The target is the glyoxalase/bleomycin resistance protein/dioxygenase superfamily protein from Roseovarius tolerans.

Target sequence: MLTFDPEQFRFHHIGVACRRIECEQRGWAALGYAPEGARFEDPLQGVAGIFMKGSGPRVELLEELPGSETLTPFLEVGTKMYHQAFEVPDLDRGMAHLQHYRAKALSPPKPAVAFGGRRVVFLMLPTRLIAELIEME

Starting nanobody (VHH), numbered sequentially rather than by an antibody scheme: EVQLVESGGGLVQAGGSLRLSCVASGITEGLEFMAWYRQPPGNERDWVATIFELLTIYADSVKGRFTVSRDNAKNTLYLQMNSLEPEDTATYYCWDEWREIWGQGTLVTVSS

Backbone model:
């Protein structure tokens, strides 16, 4: 029987819902954050994004692409930091581990532009924490 | 015991619309985390849409054509299906994520 070591969840970023990335970046820049890499667009996820790095956790600033409502639920209630993302060596085993704690996937895994096509999956824990798992290469 | 019963399926021409209902009975806490799945003839069940509170997420194949919604007063989940295509032909099931129960299914047939 294989056990999953929780230390295998490697923190990657905090997802931040924005109305406009440009405006949001100014606030993060005031905290000493700077862009990490280029702006990306992901039509499958319905968002555009950019990572920022500073002395705190890496953040992923996300805005909706035209016609998308992916972030609308969070923007409407004012939730800025709406998910935390972790890289895992085995996506299926990481999902199974969280399911032991009654997590439920919001949708099947799918490739993400932000990670060069690596699979990601979002899970809701019973405490309403949204965790994103990113498959390591 | 909680039970889910789908209804509203039937035969419809391509381009048409249908509204499916999924009524929950025996519940005291409402329908927080629900999904729609469909099983095309001779194939496995495919995910269609998820609803959790205000969050709605759709499979790419139905995005823009299907809308999931919920009426908490009636403990009912809905799936509004517009611009139907023959490829949408399937038995549609509702699924309660927290309770891990399936409905019986309702057949939708889309003719060309």
């Amino acid at each position: 029987m294989l056990t999953f070591d929780p230390e295998q969840f490697r923190f990657h970023h905090i997802g931040v819902a924005c109305r406009r990335i440009e405006c949001e970046q100014r606030g993060w820049a005031a905290l000493g954050y700077a862009p990490e890499g280029a702006r990306f667009e992901d039509p499958l996820q319905g968002v555009a994004g950019i990572f920022m790095k500073g002395s705190g956790p890496r953040v992923e600033l996300l805005e909706e692409l035209p016609g998308s409502e992916t972030l609308t639920p969070f923007l409407e209630v004012g939730t800025k930091m709406y998910h935390q993302a972790f890289e895992v060596p085995d996506l299926d085993r990481g999902m199974a581990h969280l399911q032991h704690y009654r997590a439920k996937a919001l949708s099947p895994p799918k490739p993400a532009v932000a990670f060069g096509g690596r699979r990601v999956v979002f899970l809701m824990l019973p405490t309403r924490l949204i965790a994103e798992l990113i498959e390591m290469e | 015991e909680v039970q889910l019963v789908e209804s509203g399926g039937g035969l419809v021409q391509a381009g048409g619309s249908l509204r499916l209902s999924c009524v929950a009975s025996g519940i005291t806490e409402g329908l927080e985390f629900m999904a729609w799945y469909r099983q095309p003839p001779g194939n496995e069940r495919d995910w269609v849409a998820t609803i959790f509170e205000l969050l709605t997420i759709y499979a790419d194949s139905v995005k823009g054509r299907f809308t999931v919604s919920r009426d908490n007063a009636k403990n009912t989940l809905y799936l509004q299906m517009n611009s139907l295509e023959p490829e949408d032909t399937a038995t549609y099931y509702c699924w309660d994520e927290w309770r891990e129960i399936w409905g019986q299914g309702t057949l939708v047939t889309v003719s060309s």

The structures and binding outcomes here are all predictions, with no measurements behind them.

The first design makes three swaps in the nanobody, E53D and I57F in CDR2 and E97D in CDR3, and is inferior to the start by the score. Two acidic side chains get shorter, and a branched aliphatic one becomes aromatic. Neither this design nor the start can be placed reliably on the target, so contacts cannot explain the drop.

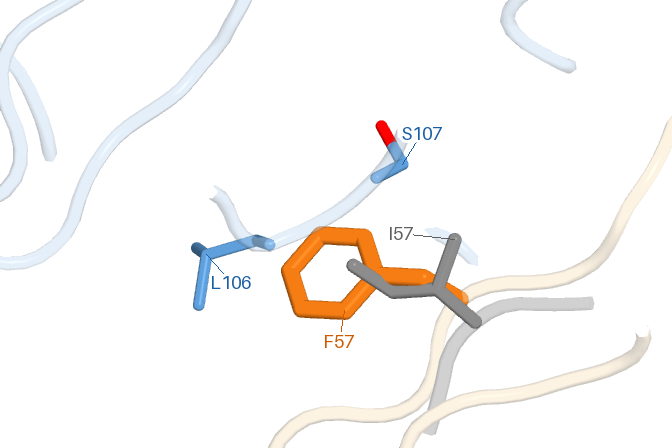
I57F is shown near target L106 and S107, with the old side chain in gray, the new one in orange and target residues in blue. Here and below, any dashes link polar atoms that lie close in one sampled model; the text follows the consensus of the predictions, so the two can differ.

L55S, alone in CDR2 of the starting sequence, is predicted to impair binding. Trading leucine for a small polar residue may remove useful hydrophobic surface, but with the binding mode still unsettled, that is only a guess.

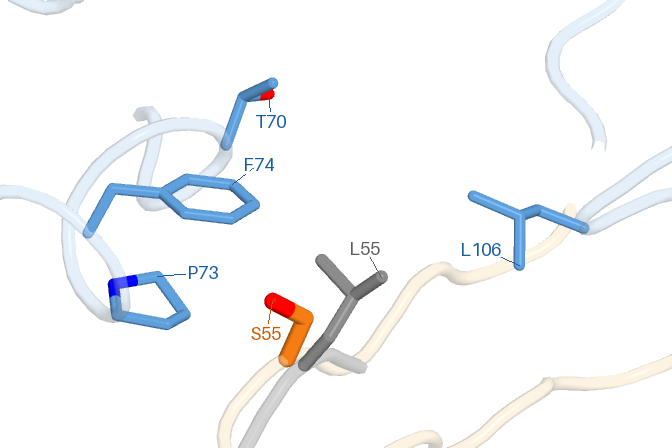
L55S is shown with target T70, P73, F74 and L106.

With E100Y in CDR3, the predicted effect is negative. An aromatic ring replaces a carboxylate and removes a negative charge, but the nanobody still has no dependable position on the target.

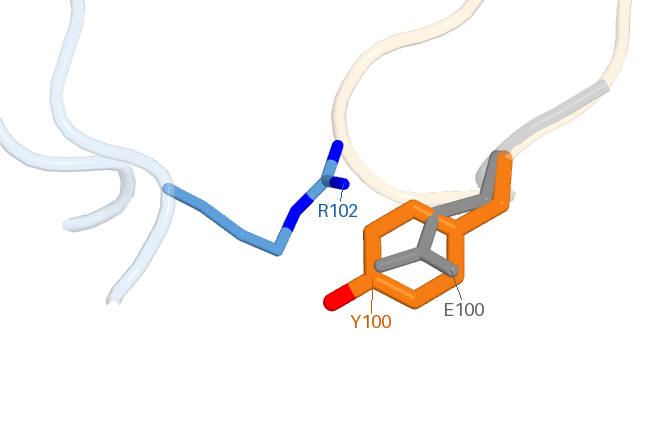
E100Y appears near target R102, with the old binder laid onto the new pose.

Combining T50W and L55F in CDR2 with E97I in CDR3 is expected to hurt. All three make the loops more hydrophobic, and two add bulky rings. The extra greasy surface does not produce a convincing complex, and the swaps cannot be judged separately.

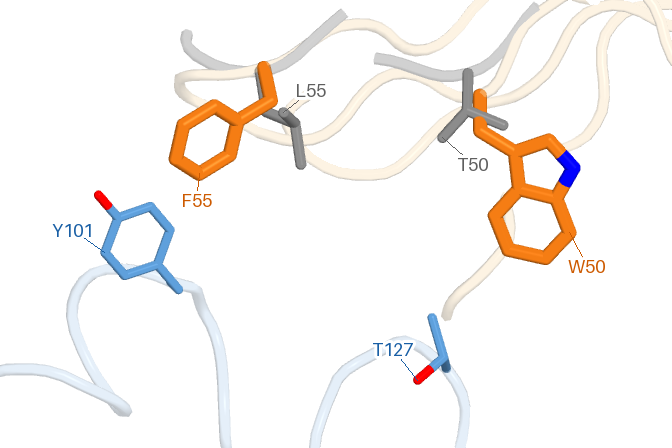
L55F and T50W are shown with target Y101 and T127, with the old binder superimposed on the new pose.

The design carrying E32R and F33N in CDR1 and L55I in CDR2 is expected to be a weaker binder than the start. It reverses a charge, replaces a ring with a small amide and moves a branch point closer to the backbone. There are again no trustworthy contacts to interpret, and the start remains the running best.

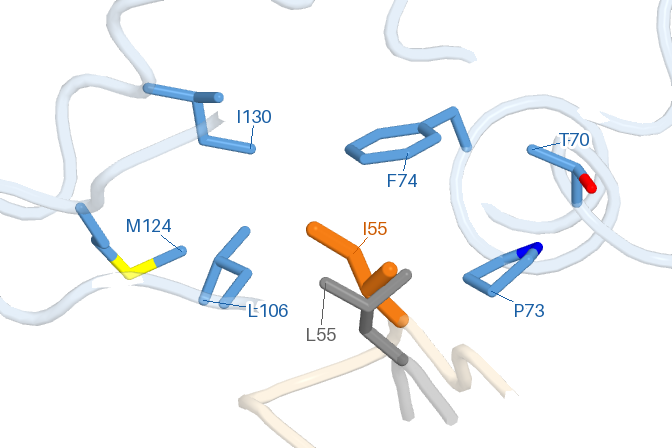
L55I is drawn with target T70, P73, F74, L106, M124 and I130.

T50S, L54Y and L55P, all in CDR2, are together predicted to impair binding. Serine keeps the hydroxyl, tyrosine adds bulk and proline restricts the backbone, but the modelled placement is too uncertain to say which change matters.

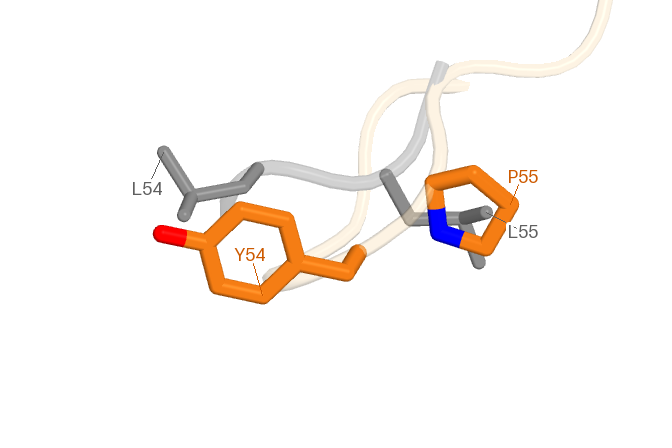
L55P and L54Y are shown with the old binder laid onto the new pose and no target residue near enough to draw.

F52Y and L54R in CDR2 give a design that is far superior to the start by the score. For the first time, the model places the nanobody with confidence. Its Y52 rests against target M124, and its R54 forms a salt bridge with E76 on a target helix. Tyrosine keeps the aromatic ring while adding a polar tip, and arginine offers a charge pairing that leucine cannot. Either or both could account for the gain, and both are carried forward in the new running best.

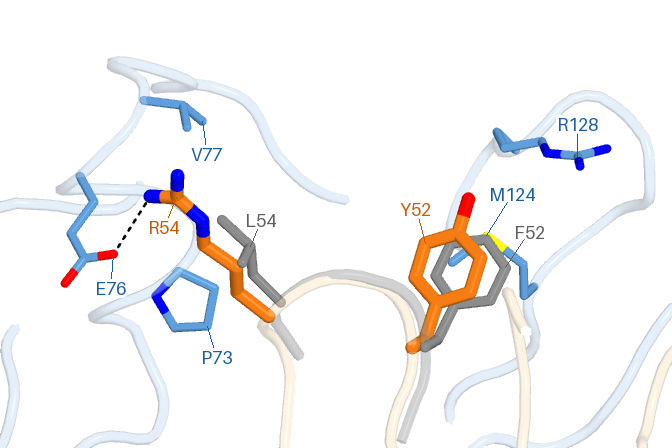
F52Y and L54R are shown with target P73, E76, V77, M124 and R128.

Adding E97M in CDR3 is predicted to improve binding greatly. Before the swap, binder E97 lies against target K104 and makes a backbone hydrogen bond to it, but forms no salt bridge despite the opposite charges. M97 also lies against K104. A plausible reading is that methionine suits the hydrocarbon stem of the lysine and avoids the cost of partly burying an unpaired carboxylate. The running best now carries F52Y, L54R and E97M.

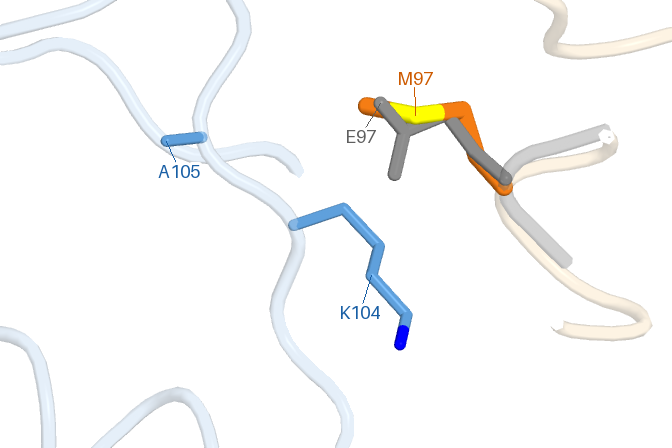
E97M is shown beside target K104 and A105.

For T50M, Y52E and R54I in CDR2, the predicted effect is strongly negative. In the running best, T50 hydrogen bonds to the backbone of target L106, Y52 contacts target M124 and R128, and R54 pairs with target E76. The swaps remove the hydroxyl, the ring and the positive charge at once, and the model no longer finds a reliable binding mode. Any of those losses could contribute.

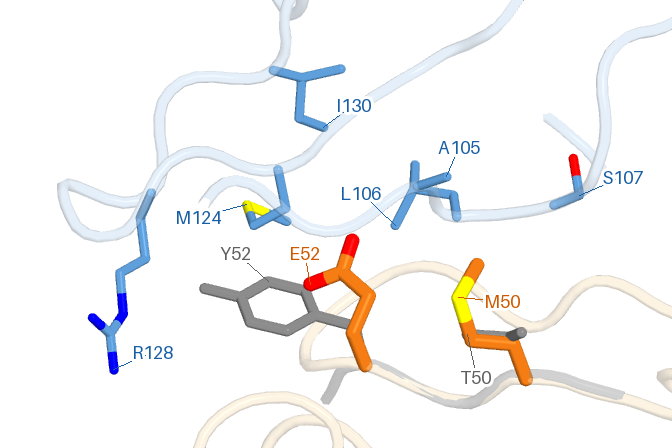
Y52E and T50M are laid onto the earlier design's pose, near target A105, L106, S107, M124, R128 and I130.

Y52F in CDR2 together with E100I in CDR3 is expected to hurt badly. Binder E100 had been lying along target K104 and forming a salt bridge with it, which isoleucine cannot do. Position 52 loses its hydroxyl beside target M124 and R128. The placement becomes uncertain, which suggests that at least one of these polar groups matters.

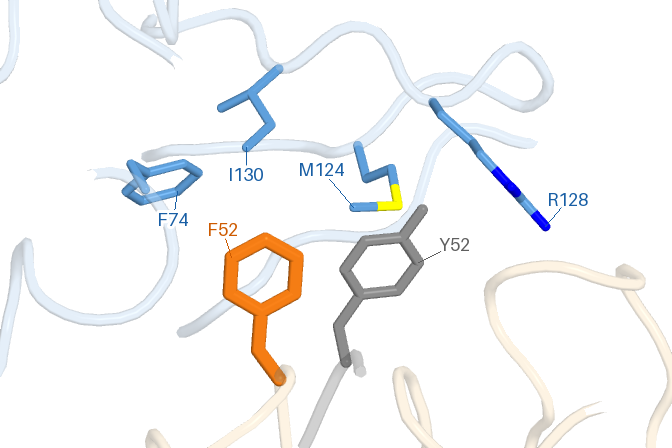
Y52F is drawn with target F74, M124, R128 and I130.

G30S and F33L in CDR1, with M97G in CDR3, leave predicted binding about the same. Position 30 has no consistent contact either way. Binder F33 touches target K104, L106 and M124, whereas L33 reaches only K104, and G97 merely grazes that lysine. Elsewhere, binder R54 gains contact with target P73 and binder W95 with target K104, which may offset the lost packing. The running best stays, though methionine at 97 looks dispensable in this combination.

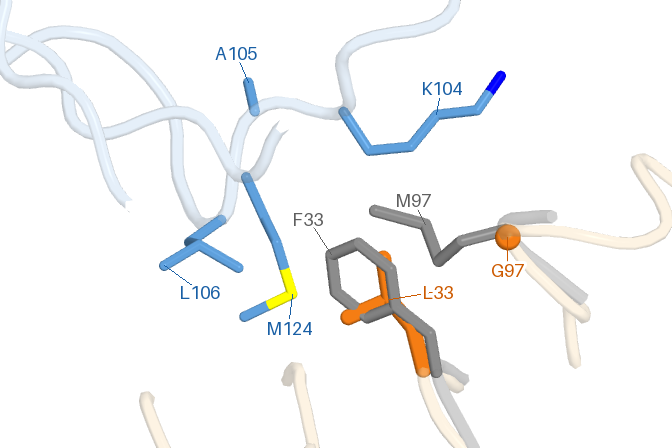
F33L and M97G are shown with target K104, A105, L106 and M124.

E53Q in CDR2 makes essentially no difference by the score. Neither the acid nor the amide keeps a steady contact with the target, which probably explains why removing the charge matters so little. The swap is not kept.

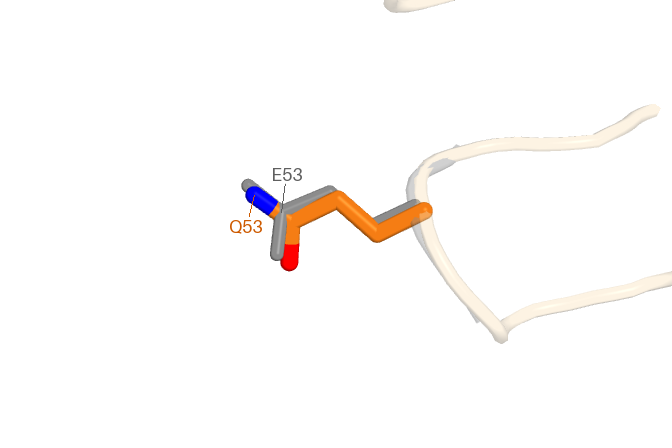
E53Q is shown with no target residue close enough to draw.

The design with Y52F and R54L in CDR2 and M97L in CDR3 is expected to be a much weaker binder. F52 still touches target M124 and R128, and L97 still touches target K104. L54 settles against target P73, but the salt bridge to E76 is gone. Binder D60 also loses its salt bridge with target K110, and binder W98 loses contact with target R128, although binder E53 gains a salt bridge to that arginine. The lost charge pairs are a reasonable explanation, but the missing tyrosine hydroxyl or the new shape at 97 could contribute too.

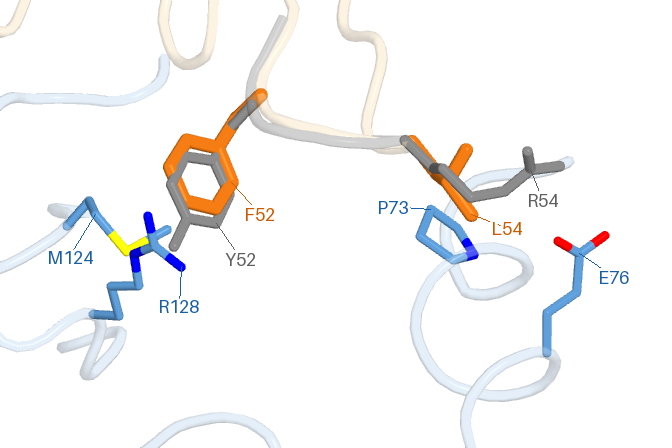
Y52F and R54L appear with target P73, E76, M124 and R128.

Pairing E32L in CDR1 with T50I in CDR2 is predicted to impair binding severely. In the running best, E32 forms a salt bridge with target R128, and T50 hydrogen bonds to the backbone of target L106. Hydrocarbon side chains can supply neither interaction, which may be why the complex is no longer well defined.

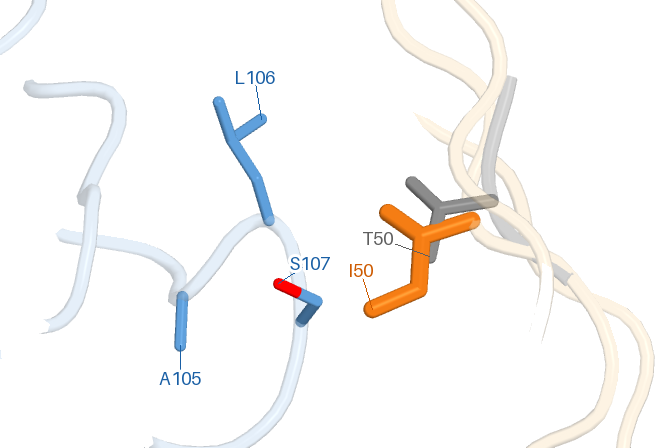
T50I is laid onto the earlier design's pose beside target A105, L106 and S107.

With G30P and F33L in CDR1 and I57L in CDR2, the predicted effect is positive, and all three swaps are kept. P30, like the glycine before it, makes no steady contact. L33 touches target K104 and L106 but gives up M124, and L57 sits against target L106 as isoleucine did. Binder E100 loses its packing against target K104 while retaining the salt bridge. These contacts do not explain the gain. Proline might stiffen CDR1, or the leucines might fit better around L106, but no design isolates either idea.

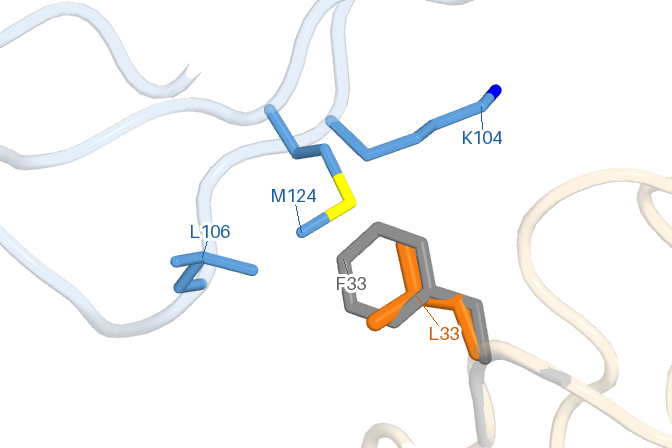
F33L is shown with target K104, L106 and M124.

That design is the overall best. It carries G30P, F33L, F52Y, L54R, I57L and E97M, is far superior to the start by the score, and has a confidently predicted interface.

Final sequence: EVQLVESGGGLVQAGGSLRLSCVASGITEPLELMAWYRQPPGNERDWVATIYERLTLYADSVKGRFTVSRDNAKNTLYLQMNSLEPEDTATYYCWDMWREIWGQGTLVTVSS

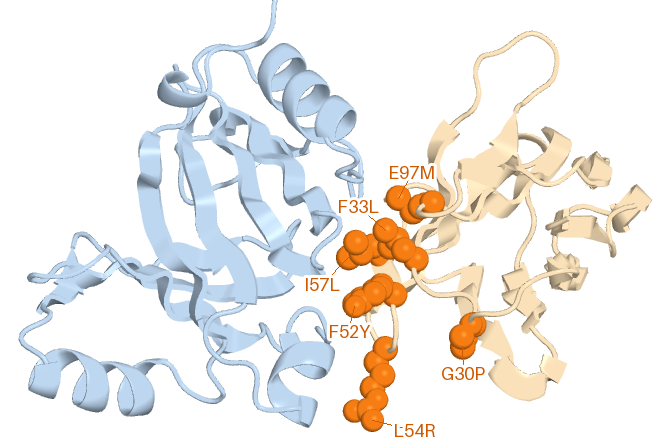
The whole final complex is shown with the target in pale blue, the binder in pale orange and the side chains that differ from the start as orange spheres.

For this target, the predictions favor a hydrophobic patch supported by well-matched charges. On the binder, that means an arginine at 54 for target E76, and acids at 32 for target R128, at 100 for target R102 and K104, and at framework position 60 for target K110. Binder K63 also lies near K110, a possible repulsion that no swap tests. Position 50 appears to suit a small hydroxyl-bearing residue, with threonine bonding to the backbone of target L106.

For packing, the models favor tyrosine at 52 against target M124 and R128, and aliphatic side chains at 33 and 57 around target L106. Methionine at 97, which packs against target K104 and makes a backbone hydrogen bond to it, is the only swap predicted to help on its own. Since glycine is tolerated there in one combination, removing the glutamate may matter as much as adding methionine. The unchanged binder residues complete the surface: W47 meets target S107 and P108, L55 meets target P73, and W98 spans target K104, M124, L125, P126 and R128.

The predictions argue against replacing binder E32, T50, R54 or E100 with hydrophobic residues, and against giving up Y52. Once the interface is established, every design that does so fares far worse, though always with several swaps at once. Positions 30 and 53 make no steady contact in the best design and look like the most forgiving places to vary.